# Fitting a two-helix minibinder to a baseplate wedge protein

A tyrosine stands on a strand at one end of this site on the baseplate wedge protein. Beside it runs a helix that mixes hydrophobic, polar and charged side chains, and our 64-residue minibinder lies along both.

Target sequence: MDKGISSPFVRGAQGYFKVDVGADLIKSNIAQILGTIPGERVMLPEFGCKLRNLLFEPMDTATYYLAKTYIVDAIILWEKRIYLNDVELEKDEDKGIFLVSLSWIYNETGTEESSMFLVGNMGVKINE

Starting binder: QKELIYKKKQYELLLEVLREAIKYFEKEVKKGGSKEAEEILKELKIMYKKRYKQYEKILKKLKQ

Co-folded model of the target and the binder:
């Protein structure tokens, strides 16, 4: 063991360290939710969000309402450690990606958090 | 309690998003919408009904 203290590879082993890593883990889990189409997980076929099914649709009003609905429902269902406050959605037509902005409260700390995700055909990227 | 209030607000966001989507697709269907629009509207209404029942459970827990 390096220097006799837990390494950075012992993720989630420390309570207060979990609080800092917890927010990052939540953002990572949200990215997984937004980036997984239901049916892609063999052991949990309900997991995910239909958002990526809309990537190649024209960015009309129908698509924006559907995308927003899919995002909110999927996050509420699959990320129980937060309370989702708000969702803003835009599309970069040139890059063909959704820009998903979230406002949420982390249940464990009661802190308000903001996060943004770039959702594209090749996956989801957390915009720090 | 505070956690239930946050959960209530979270479902209120979801239900408002669903109402807006349903309102839009109801309008599209009335304008001679496609079979696809009719199927989407049906799915959204099923989702709304299910989430509203979950919301009602939260409201009951908040009332002593």
């Amino acid at each position: 063991m390096d220097k006799g203290i837990s390494s950075p590879f012992v993720r989630g082993a420390q309570g207060y360290f979990k609080v800092d890593v917890g927010a990052d883990l939540i953002k990572s889990n949200i990215a997984q939710i937004l980036g997984t189409i239901p049916g892609e997980r063999v052991m949990l076929p309900e997991f995910g969000c239909k958002l990526r099914n809309l990537l190649f649709e024209p960015m009309d009003t129908a698509t924006y309402y559907l995308a927003k609905t899919y995002i909110v429902d999927a996050i509420i269902l699959w990320e129980k450690r937060i309370y989702l406050n708000d969702v803003e959605l835009e599309k970069d037509e040139d890059k063909g990606i959704f820009l998903v902005s979230l406002s949420w409260i982390y249940n464990e700390t009661g802190t308000e958090e903001s996060s943004m995700f770039l959702v594209g055909n090749m996956g989801v990227k957390i915009n720090e | 309690q505070k956690e239930l209030i946050y959960k209530k607000k979270q479902y209120e966001l979801l239900l408002e998003v669903l109402r807006e989507a349903i309102k839009y697709f109801e309008k599209e269907v009335k304008k001679g919408g496609s079979k696809e629009a009719e199927e989407i509207l049906k799915e959204l209404k099923i989702m709304y009904k299910k989430r509203y029942k979950q919301y009602e459970k939260i409201l009951k827990k908040l009332k002593q």

Every structure and every binding outcome here is computed, not measured. The binder's first helix reaches from that tyrosine, the target's Y83, to the target's Y65, while its second meets the target's L66 and D73. Each candidate mutates the best design so far, called the parent, and is compared with it.

## E20Y and A21D

Binder residues E20 and A21 both rest against the target's Y65. What if they become tyrosine and aspartate? The pair is expected to hurt badly. Y20 reaches the target's T61, and D21 hydrogen-bonds to its T69 and L66 backbone. Burying a charge in an alanine-sized space may outweigh those gains, though either mutation could be responsible.

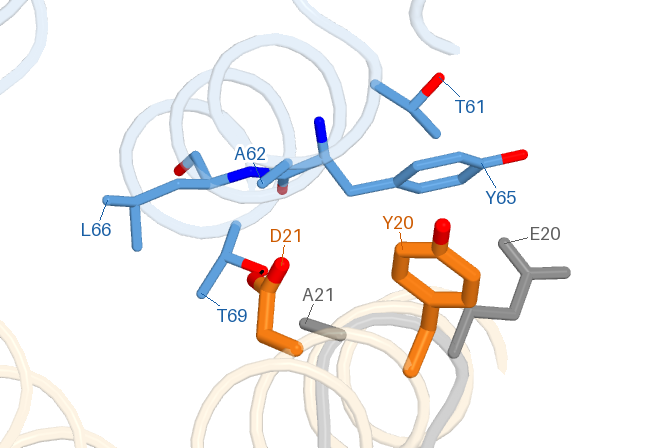
A21D and E20Y near the target's T61, Y65, L66 and T69, with old side chains gray, new ones orange and target residues blue. Throughout, dashed lines are the polar contacts of just the one model drawn; a bond that most other predictions lack is treated as absent in the text.

## Q10W and A21L

The binder's Q10 touches the target's I76, Y83 and L84 and hydrogen-bonds to the L84 backbone, while A21 meets Y65. Can tryptophan and leucine take over? Predicted binding is hurt severely. No reliable bound arrangement emerges, so crowding at either position is only a guess.

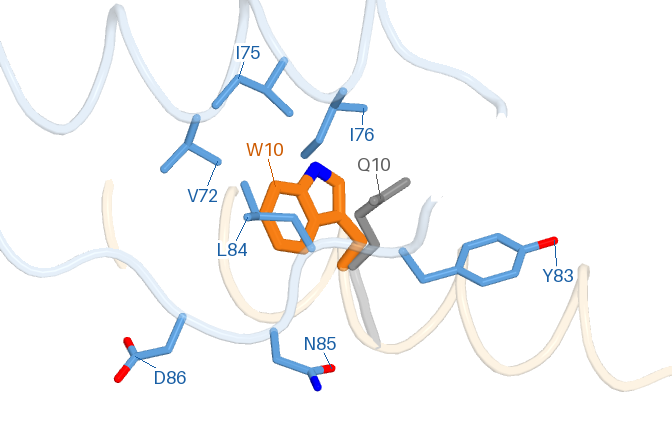
Q10W, with the candidate laid onto the parent's pose, near the target's I76, Y83 and L84.

## A21N

What does asparagine alone do where A21 meets the target's Y65? It is expected to hurt a great deal, despite hydrogen bonds to the target's T69 and Y65 backbone. The helices probably approach too closely here for a larger side chain.

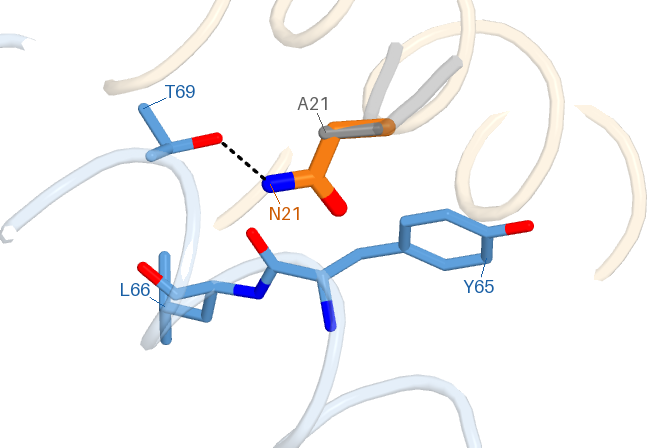
A21N beside the target's Y65, L66 and T69.

## L44P and R51Q

On the second helix, L44 grazes the target's L66 and T69, and R51 forms a salt bridge with its D73. How do proline and glutamine fare? Expected binding hardly moves. Q51 only brushes D73, so the bridge looks dispensable in this combination. The contacts don't explain why a helix-disrupting proline is tolerated.

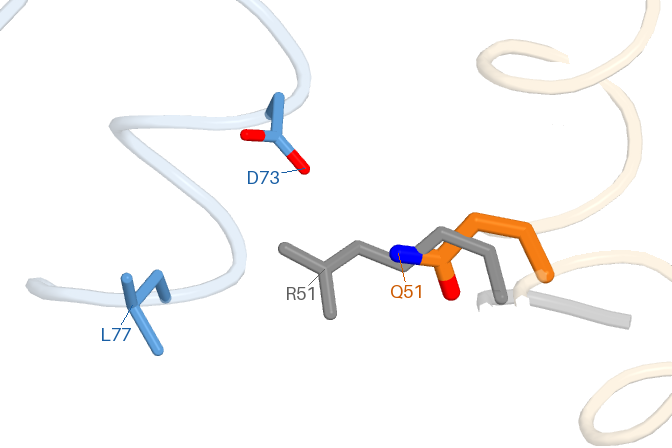
R51Q near the target's D73 and L77.

## Y6T and Q10W

The binder's Y6 lies against the target's Y83 and I105, close to Q10 and its bond to the L84 backbone. What about threonine and tryptophan? Together they are expected to hurt considerably. T6 loses both contacts, and W10 shifts toward the target's K80, bonding to the I82 backbone instead. Either the lost ring or the added bulk could loosen the fit.

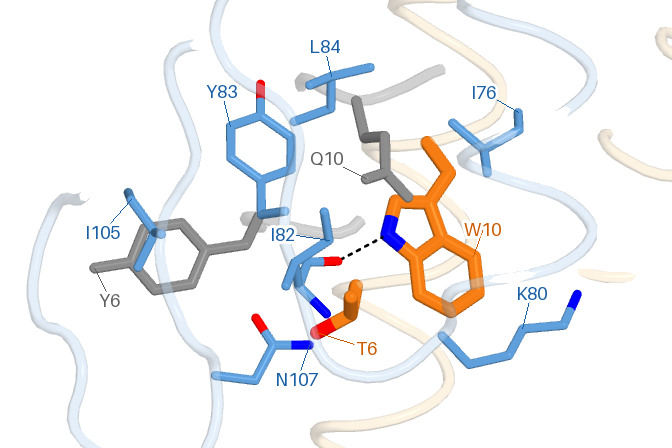
Q10W and Y6T near the target's I76, K80, I82, Y83, L84 and I105.

## K7Q

K7 leans on the target's Y83. What happens with a neutral glutamine? This is expected to help, and the candidate becomes the parent. Q7 makes no lasting contact, but the binder's K9 now meets Y83, its Y6 trades the target's I105 for N107, and its E43 hydrogen-bonds to the target's Y70. A small resettling of the binder may explain the gain.

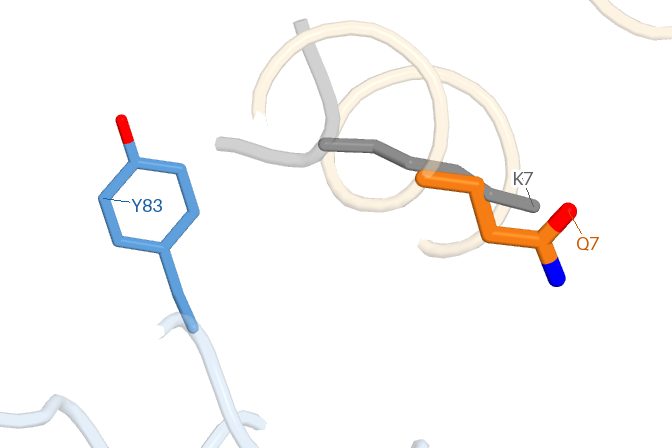
K7Q beside the target's Y83.

## Y24F

Y24 covers the target's T61, A62 and Y65. Does its hydroxyl matter? Removing it is expected to make no real difference. F24 keeps the same neighbors, suggesting that the ring does the work.

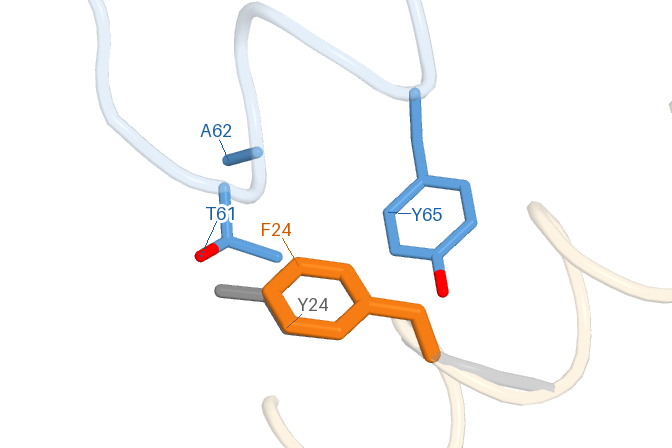
Y24F against the target's T61, A62 and Y65.

## K9R and L18V

K9 touches the target's Y83, and L18 its T69. What comes of lengthening one and shortening the other? Predicted binding stays about level. R9 still meets Y83, while V18 nearly loses T69. The binder's M47 picks up T69, perhaps compensating.

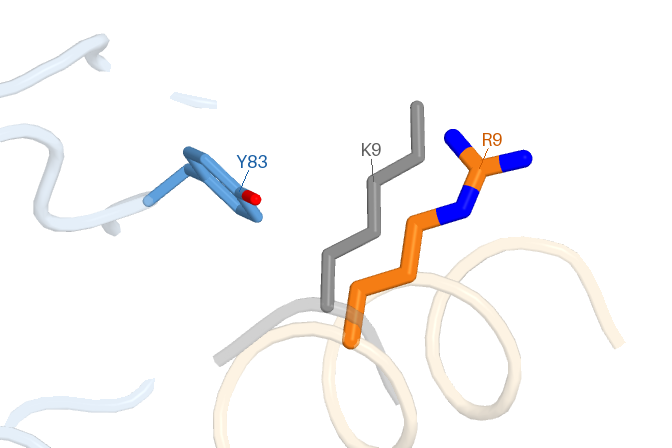
K9R next to the target's Y83.

## K2R

K2, near the binder's tip, has no persistent target contact. Does arginine change anything? It is expected neither to help nor to hurt. R2 keeps the charge and also stays clear of the target.

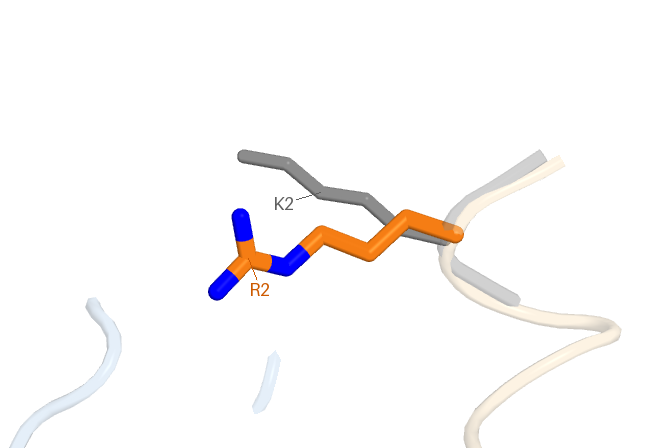
K2R, with no target residue close enough to be drawn.

## Q10N and L13G

Q10 bonds to the target's L84 backbone, and L13 sits against its V72 and L84. What if both shrink? The pair is expected to help, and joins K7Q in the parent. N10 hydrogen-bonds to the backbones of the target's I82 and L84 while still touching I76 and Y83, and G13 gives up its contacts. The shorter amide may match the strand better, with glycine allowing a closer approach, but their contributions can't be separated.

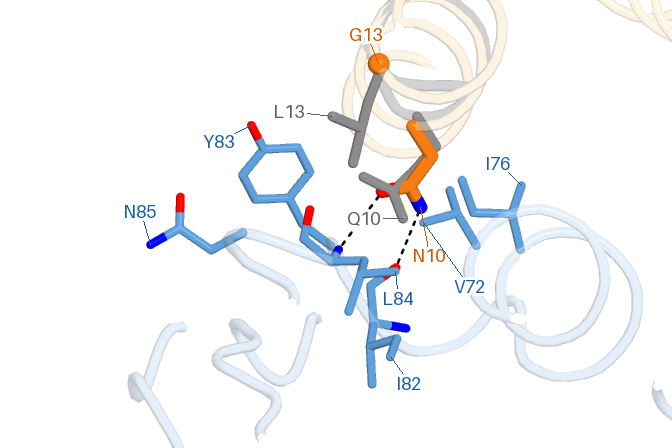
Q10N and L13G near the target's V72, I76, I82, Y83 and L84.

## V17I and R51Y

V17 nestles against the target's K68 and T69, while R51 pairs with its D73. How do isoleucine and tyrosine compare? They are expected to hurt substantially. I17 adds contact with the target's V72 and Y51 hydrogen-bonds to D73, but the binder's E43 loses Y70 and a salt bridge to the target's K50. Since R51Q was tolerated alongside L44P, added bulk at either position seems a likelier cause than the lost arginine.

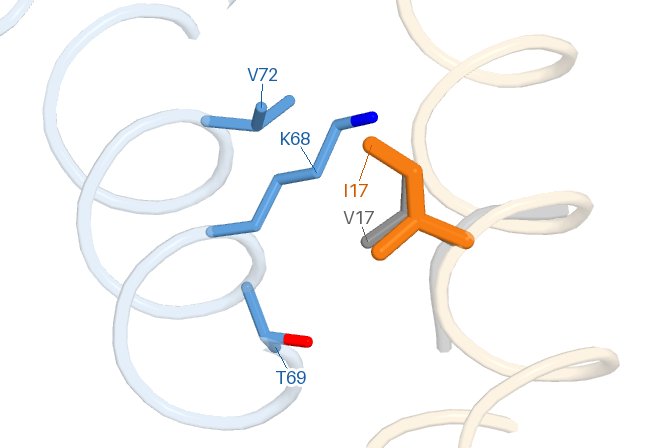
V17I beside the target's K68, T69 and V72.

## E20D and M47L

E20 now only skims the target's Y65, and M47 lies against its D73. Do aspartate and leucine serve as well? The prediction is essentially unchanged. Both keep their contacts, as similar side chains often do, although the binder's E43 lets go of the target's Y70.

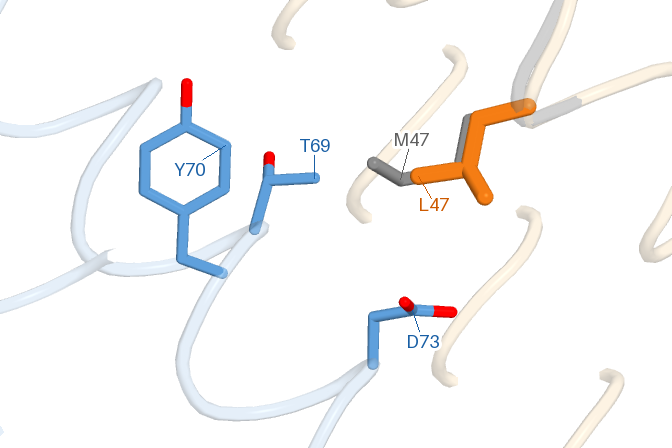
M47L near the target's T69, Y70 and D73.

## L14Y

L14 sits on the target's V72 and D73, at the center of the interface. What does a tyrosine do there? It is expected to hurt sharply. Y14 touches more of the target and hydrogen-bonds to D73, yet the binder's V17 loses T69, and its E43 loses the bonds to K50 and Y70. The ring probably wedges the partners apart.

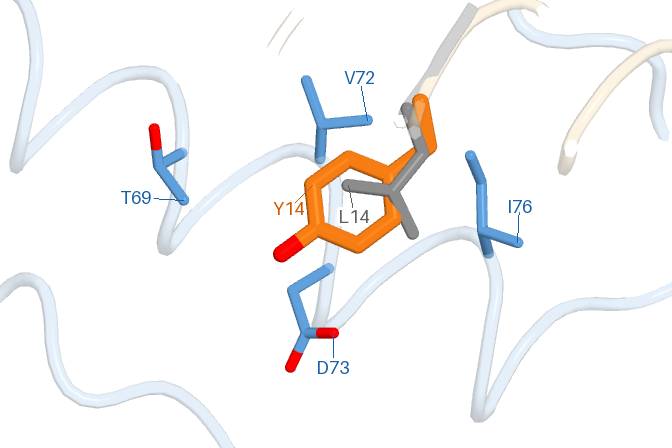
L14Y against the target's T69, V72, D73 and I76.

## K23D and E36T

K23 has no regular partner on the target, while E36 lies near the like-charged target residue E57. What do aspartate and threonine bring? Little change is expected. Neither engages the target, and the repulsion that disappears was probably weak at this edge.

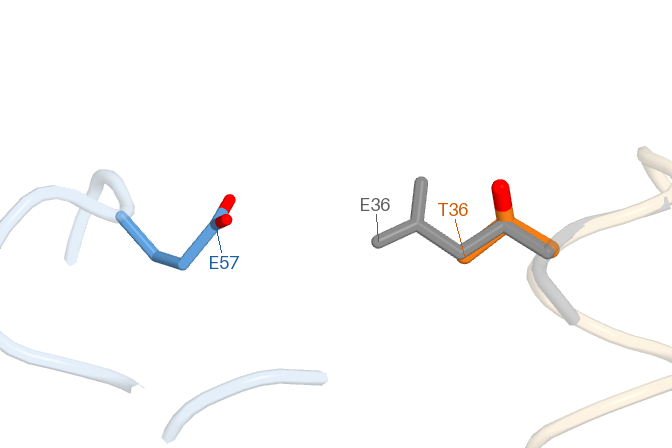
E36T near the target's E57.

## N10V

N10 bonds to the target's I82 and L84 backbones. Can a similarly sized valine stand in? A large loss of binding is expected. V10 still touches the target's I76 and Y83 but cannot make the side-chain hydrogen bonds, strongly suggesting that the amide matters.

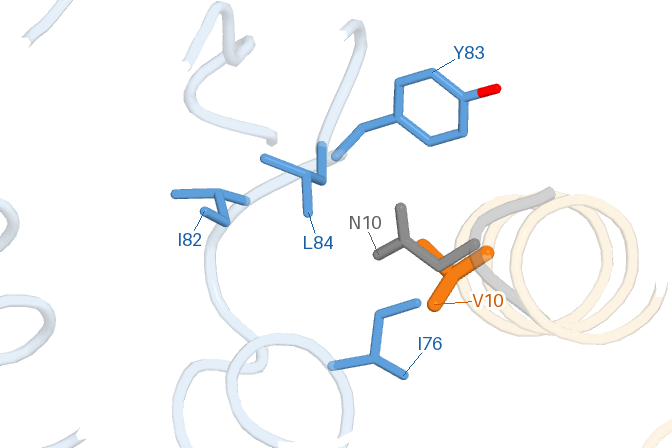
N10V beside the target's I76, I82, Y83 and L84.

## Y6L

Y6 rests on the target's Y83 and N107. Does this position need a ring? Leucine is expected to do about as well. L6 keeps both contacts, so a sizeable hydrophobic side chain seems sufficient.

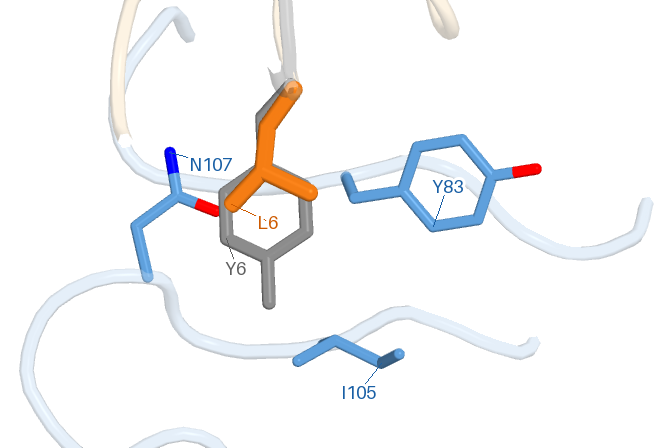
Y6L near the target's Y83, I105 and N107.

## What this target wants

The best design carries K7Q, Q10N and L13G. It is predicted to bind far better than the start, with a confidently modelled interface.

Final binder: QKELIYQKKNYEGLLEVLREAIKYFEKEVKKGGSKEAEEILKELKIMYKKRYKQYEKILKKLKQ

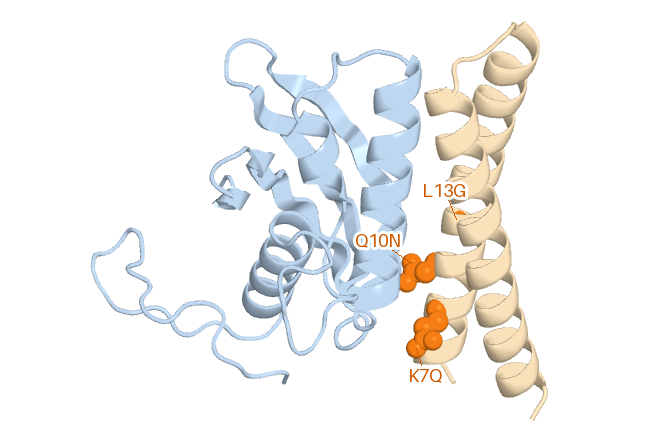
The final complex, with the target pale blue, the binder pale orange and side chains that differ from the start as orange spheres.

The predictions favor an amide at binder position 10 that bonds to the target's I82 and L84 backbones, best seen with asparagine there and glycine at 13. Nearby, they prefer glutamine to lysine at 7 and accept tyrosine or leucine at 6, against the target's Y83.

Along the target's helix, they favor a close, hydrophobic fit from the binder: leucine at 14, alanine at 21 and an aromatic ring at 24, with valine the safe choice at 17. On the second helix, the binder's E43 and R51 meet the target's K50 and D73, though the latter bridge appears optional.

The mutations to avoid are valine at 10, tyrosine at 14 and larger residues at 21. Tryptophan at 10 and the V17I and R51Y pair are also suspect, though never tested singly. In these models, an extra hydrogen bond does not make up for a side chain that seems too big for its space.